Designing a nanobody against a Streptomyces ABM domain protein

The starting design is a nanobody (VHH) that sits against a helical stretch of an ABM domain-containing protein from Streptomyces and reaches across to the neighbouring loop and strand. All structures and effects on binding described here come from computation, and none has been measured in an experiment.

Target sequence: MPILAYHHSPDWTQELYQATIDQVIPDPDNLPSGMIAHYAAPLEGGGWQVVDVWESAEHHDRFLRERVIPAAQELNAPPFETEMTELYNSLIA

Starting binder: QLQLVESGGGLVQAGGSMRLSCAASRNIAGYEMGWHRQAPGKQRELVAKIIVEDADYADSVKGRFTISRDNTKNTVYLQMNSLKVEDTAVYYCAAVDLWDGEEYWGQGTQVTVSS

In silico complex, binder last:
């Protein structure tokens, strides 16, 4: 079941996001297994936000557990919040 | 602060089935989720735990209990089949934050199995 995941934190910066993404998705032409889409932007008023689309919650959770958390710990990053819902529709230009 | 609230407990006949639910106050993807139980006069014991889709069980419940989770609903379940009087206990939902190891506990729900 494809899912939409929304990650956000007032404590993440563009620099922290970029350092993390460089470690966990070093080749933007070779996305993690099950990742369909990844969008990232600053939050109004400070912080960072990410919208992901995944083939399943399992693909998302394995990537978080196996790649993102270890990289964030190495970078001494704070945790971020995640909201996850089943994907209803997707329209891509 | 992660908050956990159990539901679904009650009275059931031996040989019956019951499903417990644990609602989390936020997404559970970054947590090891589990169920523990404490019978009267006994120490609290692990019943089941799950990370992603990988589940582990206490020997006393293997084949009868199933832990599962739904991250889109922030909920963990314990399906209990073939219940025995010995399964009578307060059942607690627990979470361990994979980020820092911090533990969170629910208030518990009573399960009573009558013969």
């Amino acid at each position: 079941m494809p899912i939409l995941a929304y990650h956000h934190s007032p404590d993440w910066t563009q620099e922290l996001y970029q350092a993390t993404i460089d470690q966990v998705i070093p080749d933007p032409d070779n996305l993690p297994s099950g990742m369909i889409a990844h969008y990232a932007a600053p939050l109004e008023g400070g912080g960072w936000q990410v919208v992901d689309v995944w083939e399943s919650a399992e693909h998302h959770d394995r990537f978080l557990r196996e790649r993102v958390i270890p990289a964030a710990q190495e970078l001494n990053a704070p945790p971020f919040e995640t909201e996850m819902t089943e994907l209803y529709n997707s329209l891509i230009a | 602060q992660l908050q956990l609230v159990e539901s679904g407990g009650g009275l059931v006949q031996a040989g019956g089935s019951m499903r417990l639910s644990c609602a989390a106050s936020r997404n559970i993807a970054g947590y090891e989720m589990g169920w523990h139980r404490q019978a009267p006069g006994k120490q609290r014991e692990l019943v089941a735990k799950i990370i992603v889709e990988d589940a582990d069980y206490a020997d006393s419940v293997k084949g009868r209990f199933t832990i599962s989770r739904d991250n889109t609903k922030n909920t963990v379940y314990l399906q209990m089949n073939s219940l025995k009087v010995e399964d009578t206990a307060v059942y607690y939902c627990a979470a361990v934050d994979l980020w820092d190891g911090e533990e969170y506990w629910g208030q518990g729900t009573q399960v009573t199995v009558s013969s």

Numbering runs sequentially along each chain and follows no antibody scheme. In the binder's CDR1, Arg26 forms a salt bridge with target Glu81, and Asn27 rests on target Thr82. CDR2 faces the charged part of the helix: Ile51 leans on target Arg65, Val52 fits among target Glu58, Asp61 and Arg62, Glu53 lies against the like-charged Glu58, and Asp54 pairs with Arg62. From the framework, Arg69 and Asn71 engage target Asp61, while Thr72 touches target Met84 and Thr85. In CDR3, Leu98 and Trp99 meet target Ile69, with the tryptophan extending over the target loop from Ala77 to Phe80.

Trial 1. What do N27L and W99D do together? Prediction: Binding is much weaker. Binder Asn27 originally touches target Thr82, while Trp99 covers target Ile69, Ala72, Pro78, Pro79 and Phe80. The variant has no reliable pose. A short, charged aspartate probably suits that nonpolar patch poorly, although the two edits cannot be separated.

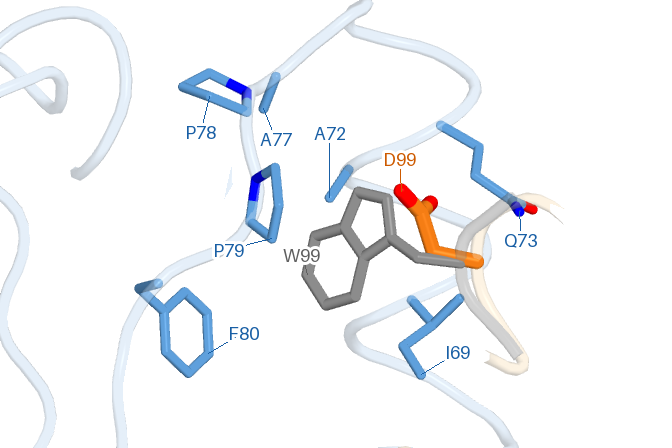
W99D, laid onto the earlier pose near target Ile69, Ala72 and Ala77 to Phe80, with the old side chain gray, the new one orange and target residues blue. Dashes in these pictures mark polar contacts in a single prediction; only those that persist from model to model count as bonds in the text.

Trial 2. How does the binder fare with G30I and L98N? Prediction: It binds far more weakly. Before the edits, binder Gly30 grazes target Leu64 and Ile69, and Leu98 rests against Ile69. Afterwards the binder cannot be placed with confidence. Crowding at position 30 or the loss of a nonpolar contact at 98 could be responsible.

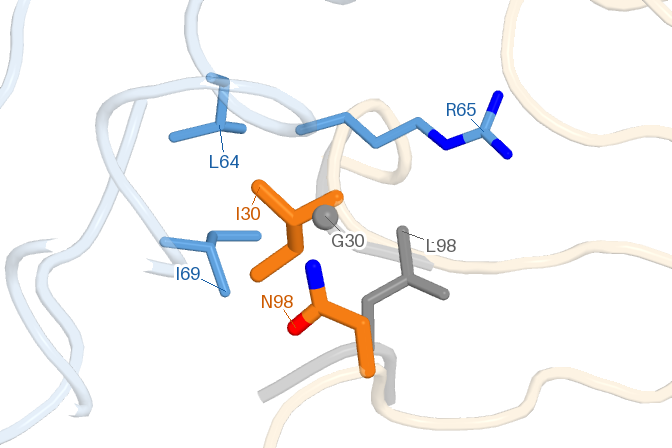
L98N and G30I, laid onto the earlier pose beside target Leu64, Arg65 and Ile69.

Trial 3. What follows from pairing N27S with G30T? Prediction: Binding is about the same, so the starting design remains the running best. Binder Ser27 trades packing against target Thr82 for a hydrogen bond to its backbone, and Thr30 settles onto target Leu64 and Ile69. Binder Trp99 also gains packing against target Gln73. However, binder Asp54 and Arg69 lose their salt bridges and Thr72 leaves target Met84, which may cancel the gains.

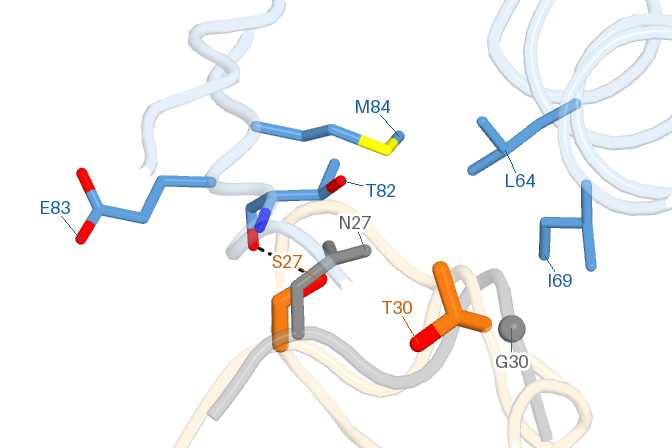
G30T and N27S with target Leu64, Ile69 and Thr82 to Met84.

Trial 4. What happens when V52W and E53Y put two aromatic rings into CDR2? Prediction: Binding becomes much weaker. The original valine fits among target Glu58, Asp61 and Arg62, with binder Glu53 also against Glu58. The edits remove a like-charge pairing, but no dependable pose results. The rings may be too bulky for this helix face.

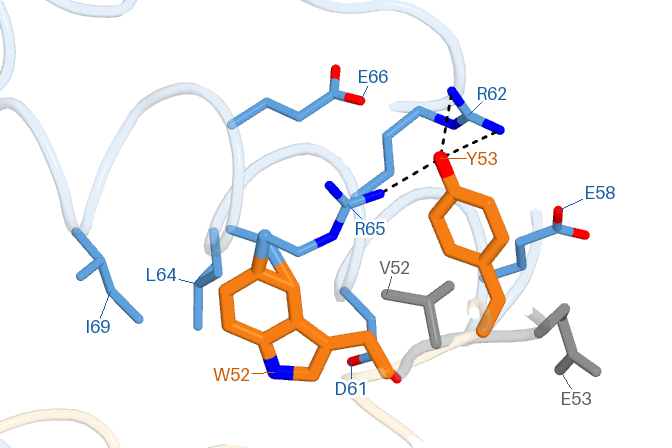
V52W and E53Y near target Glu58, Asp61, Arg62 and Arg65.

Trial 5. What does N27S do alone? Prediction: Binding is weaker. The asparagine that rests on target Thr82 is gone, and the serine's contacts are uncertain. Since the same edit is tolerated alongside G30T in trial 3, the threonine probably compensates for it there.

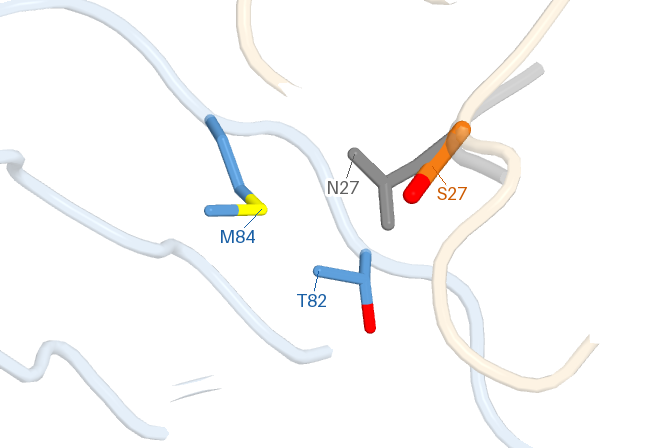
N27S beside target Thr82 and Met84.

Trial 6. How does V52H affect the interface? Prediction: The result is much weaker binding. Histidine replaces the compact valine lying against target Glu58, Asp61 and Arg62, and no convincing pose emerges. Although those target residues are charged, the space between them may suit a small nonpolar group better than a polar ring.

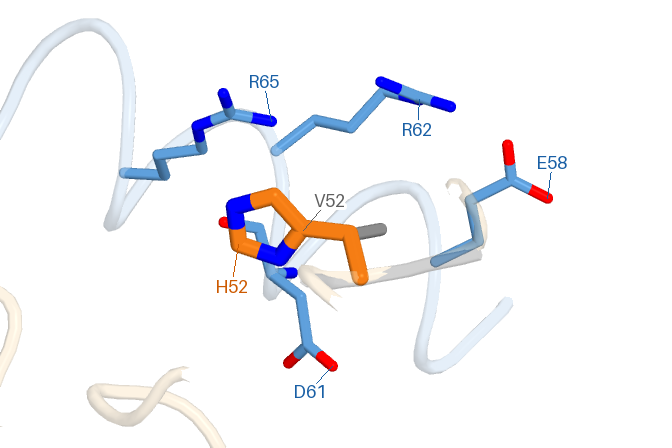
V52H, laid onto the earlier pose near target Glu58, Asp61, Arg62 and Arg65.

Trial 7. What is the effect of W99I? Prediction: The variant binds more weakly. Binder Trp99 spans the patch from target Ile69 to Phe80 and hydrogen bonds to the backbone of target Ala77. The new contacts are unresolved, but isoleucine has neither a broad ring nor a side-chain donor, so hydrophobicity alone seems insufficient.

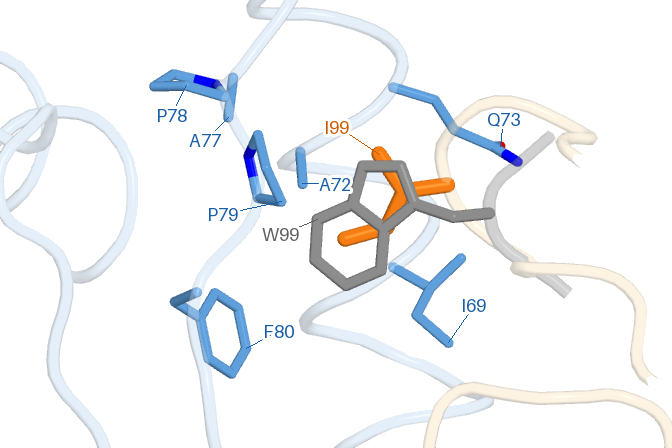
W99I with target Ile69, Ala72, Gln73 and Ala77 to Phe80.

Trial 8. How does N27T compare with the running best? Prediction: Its binding is weaker. Asparagine lies against target Thr82, whereas the threonine variant has no trustworthy placement. Serine and threonine both fall short as single edits, suggesting that asparagine's longer amide fits this strand better than a short hydroxyl side chain.

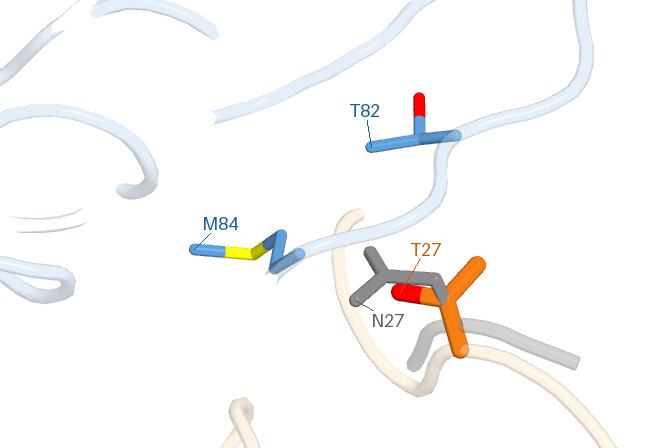
N27T beside target Thr82 and Met84.

Trial 9. What happens when V52K introduces a positive charge? Prediction: Binding is far weaker. Valine's neighbours include target Glu58 and Asp61, which might attract lysine, but also Arg62, which would repel it. No firm pose shows where lysine goes. Together with the tryptophan and histidine variants, this suggests limited room at binder position 52.

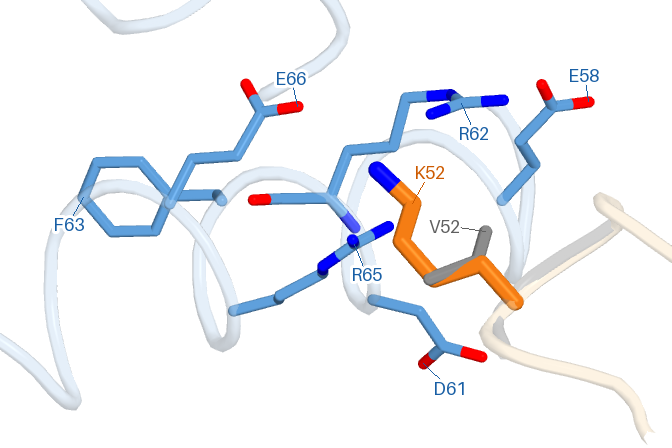
V52K, laid onto the earlier pose near target Glu58, Asp61, Arg62 and Arg65.

Trial 10. What comes of combining G30N and E53D? Prediction: The pair makes binding much weaker. Asparagine adds a polar group where binder Gly30 skims target Leu64 and Ile69. Aspartate shortens the side chain lying against target Glu58 while keeping its negative charge. With the new pose uncertain, neither edit can be singled out.

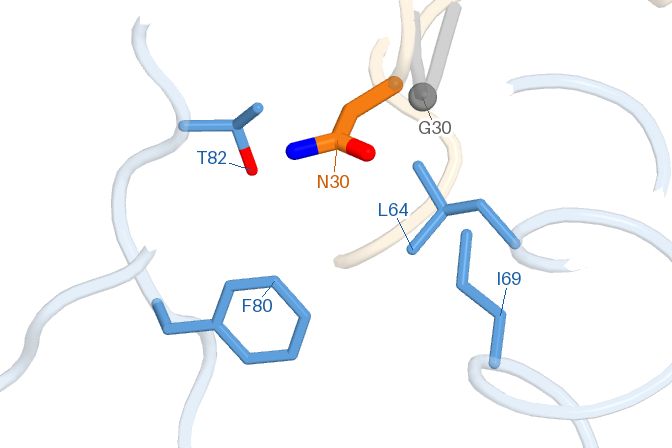
G30N with target Leu64, Ile69, Phe80 and Thr82.

Trial 11. How do G30F and I51V act together? Prediction: Binding is essentially unchanged, and the pair is not kept. Binder Phe30 reaches target Leu64, Ile69 and Phe80, where glycine makes little contact, and Val51 keeps isoleucine's contact with target Arg65. Meanwhile binder Trp99 loses its hydrogen bond to the backbone of target Ala77, possibly offsetting any gain.

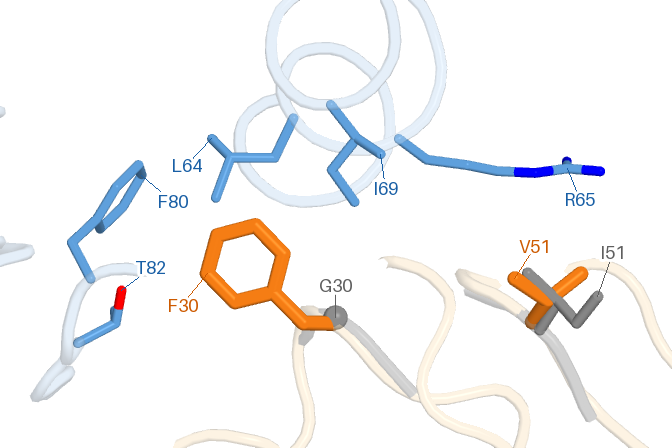
G30F and I51V with target Leu64, Arg65, Ile69 and Phe80.

Trial 12. What does I51Y do? Prediction: It gives much weaker binding. Binder Ile51 leans on target Arg65, and with tyrosine there the complex has no well-defined arrangement. Aromatic rings can stack on arginine, but this position probably lacks the space.

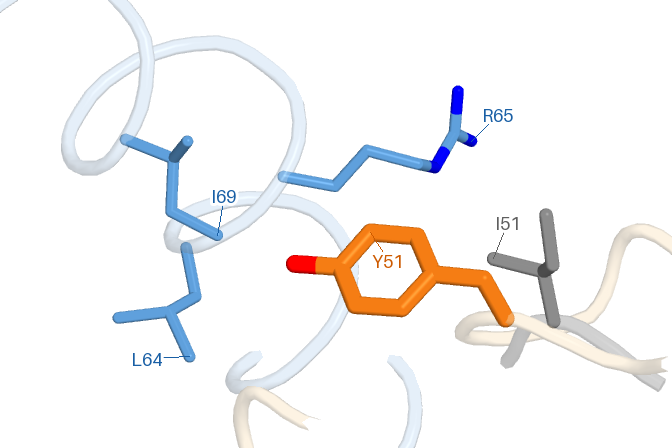
I51Y near target Leu64, Arg65 and Ile69.

Trial 13. What does I51V do alone? Prediction: Binding is stronger, and this variant becomes the running best. Valine touches target Arg65 just as isoleucine does, so the contacts do not explain the gain. A smaller side chain may let CDR2 sit more comfortably. The comparison with trial 11 suggests that G30F cancels this benefit there.

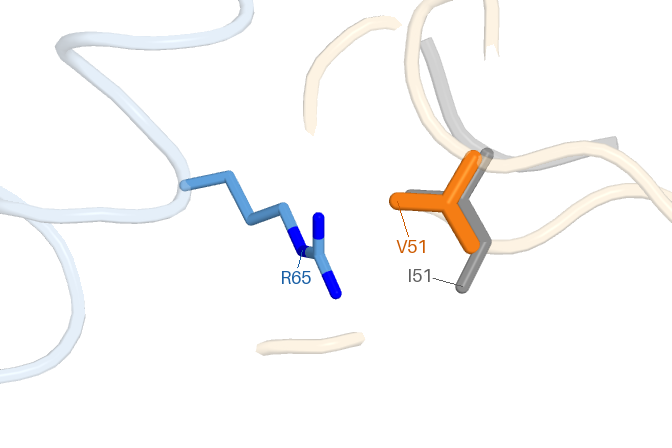
I51V beside target Arg65.

Trial 14. With I51V carried forward, what is the effect of L98W? Prediction: Binding stays about level, so leucine is retained. In the running best, binder Leu98 contacts target Arg65 and Ile69, and its backbone hydrogen bonds to target Gln73. Tryptophan keeps the packing but loses that bond, and the salt bridge from binder Arg69 to target Asp61 also disappears. The larger ring finds no new partner.

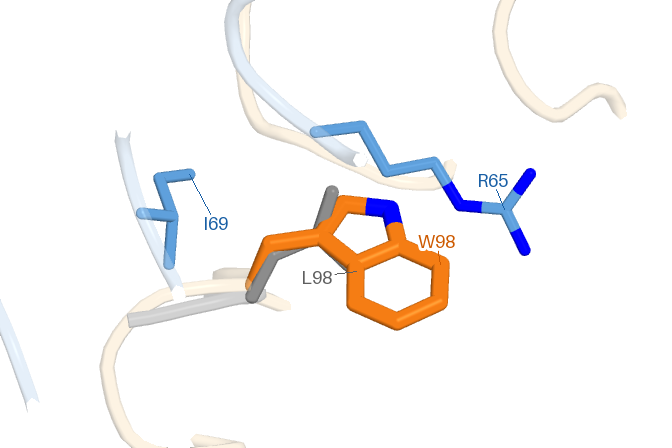
L98W with target Arg65 and Ile69.

Trial 15. What happens with G30R and A55T? Prediction: Binding is much stronger, and both edits join the running best. Where glycine only brushes target Leu64 and Ile69, binder Arg30 lies against target Pro79 and hydrogen bonds to the backbone of Phe80. Binder Trp99 also gains contact with target Trp12. Binder position 55 has no steady contact before or after, so arginine's reach and donor groups are the likelier explanation, though this trial does not isolate them.

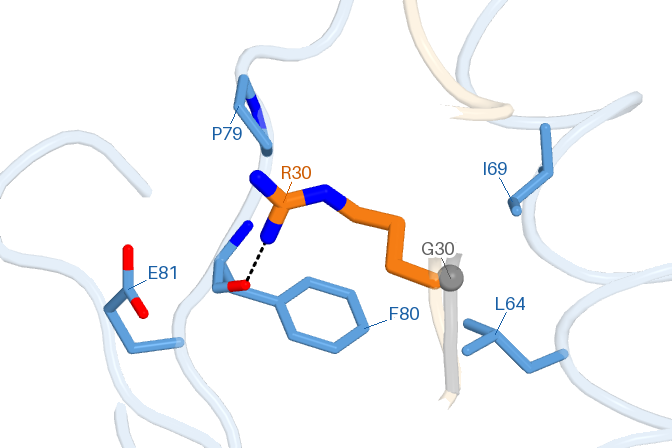
G30R with target Leu64, Ile69 and Pro79 to Glu81.

Trial 16. How does the running best respond to D54Y? Prediction: Binding becomes far weaker. Binder Asp54 now forms salt bridges with target Arg62 and Arg65, while tyrosine makes no lasting contact with the target. Losing the negative charge beside these arginines is the probable cause.

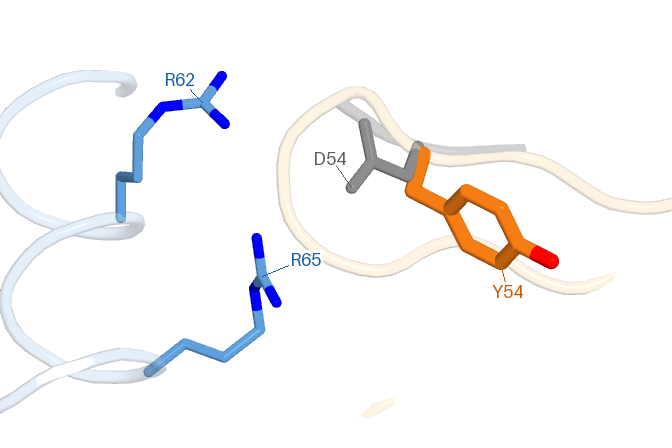
D54Y with target Arg62 and Arg65.

Trial 17. What follows when A29S adds a hydroxyl to CDR1? Prediction: The design binds more strongly, and the edit is carried forward. Binder Ala29 only skims target His60, Asp61 and Leu64, whereas serine hydrogen bonds to Asp61. A small donor seems well matched to that carboxylate, and the gain comes even though binder Trp99 loses contact with target Trp12.

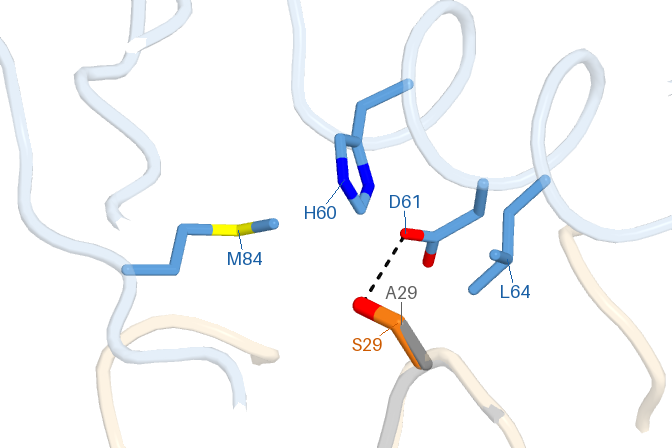
A29S with target His60, Asp61, Leu64 and Met84.

Trial 18. What do R30G and W99V do together? Prediction: They leave binding much weaker. Binder Gly30 gives up arginine's hold on target Pro79 and Phe80 and merely grazes Leu64 and Ile69. Binder Val99 still touches target Ile69 and bonds through its backbone to Gln73, but loses Ala72 and the loop from Ala77 to Phe80. Both edits withdraw from the same loop, so both may contribute.

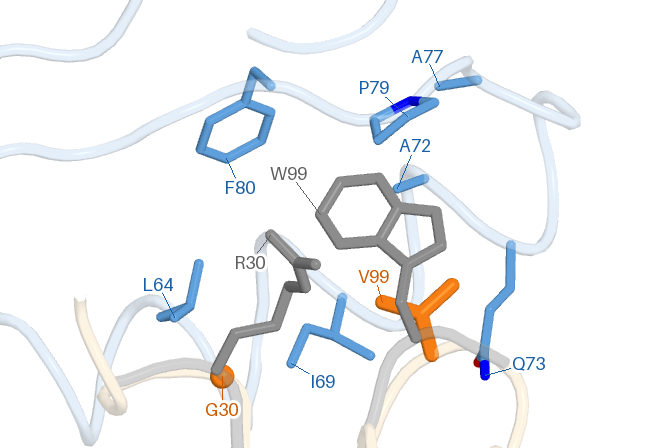
W99V and R30G with target Leu64, Ile69, Gln73, Ala77, Pro79 and Phe80.

Trial 19. What is the effect of R30N? Prediction: Binding is far weaker. Asparagine makes only glancing contact with target Leu64 and Ile69, and seems too short to replace arginine at target Pro79 and Phe80. Binder Leu98 gains packing against target Arg65, but Trp99 loses its bond to the backbone of target Ala77. Because binder Thr55 is unchanged, this comparison supports a role for Arg30 itself.

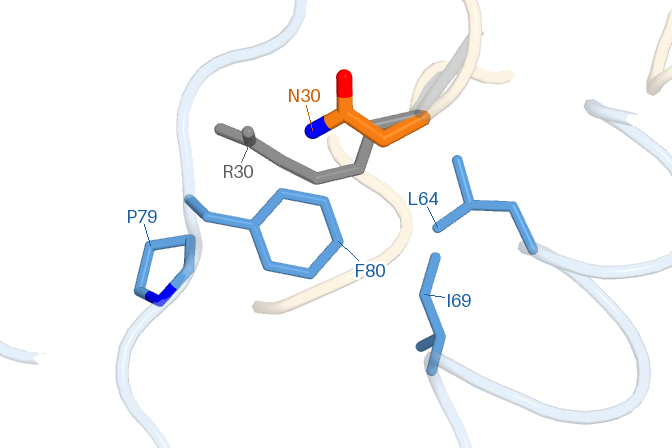
R30N with target Leu64, Ile69, Pro79 and Phe80.

The best design overall comes from trial 17 and carries A29S, G30R, I51V and A55T. Its predicted binding is much stronger than that of the starting design, and its interface is modelled with confidence.

Final binder: QLQLVESGGGLVQAGGSMRLSCAASRNISRYEMGWHRQAPGKQRELVAKIVVEDTDYADSVKGRFTISRDNTKNTVYLQMNSLKVEDTAVYYCAAVDLWDGEEYWGQGTQVTVSS

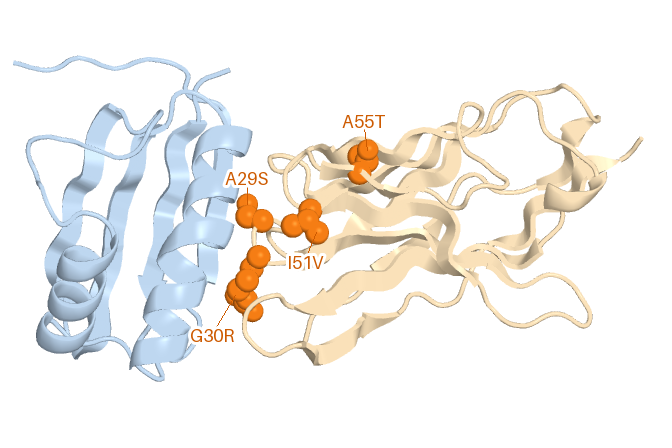
The final complex, with the target pale blue, the binder pale orange and the side chains changed by A29S, G30R, I51V and A55T as orange spheres.

The predictions favor a binder that holds both the target's loop and its helix. At the loop, they favor tryptophan at binder position 99, whose broad ring covers target Ile69, Ala72 and Ala77 to Phe80 and can donate a hydrogen bond to the backbone. Beside it they favor arginine at binder position 30, long enough to reach target Pro79 and the backbone of Phe80.

Along the helix, the predictions favor compact valines at binder positions 51 and 52, aspartate at 54 to pair with target Arg65, and serine at 29 to join framework Arg69 and Asn71 around target Asp61. Along the strand, they favor asparagine at binder position 27 against target Thr82. Binder Arg26 and Thr72 also contact that strand, though no trial tests them.

The edits to avoid, by these predictions, are larger side chains at binder positions 51 and 52, smaller ones in place of Trp99 or Arg30, loss of the acid at 54, and serine or threonine alone at 27. Extra aromatic bulk at 30 or 98 brings no predicted gain in the variants tried.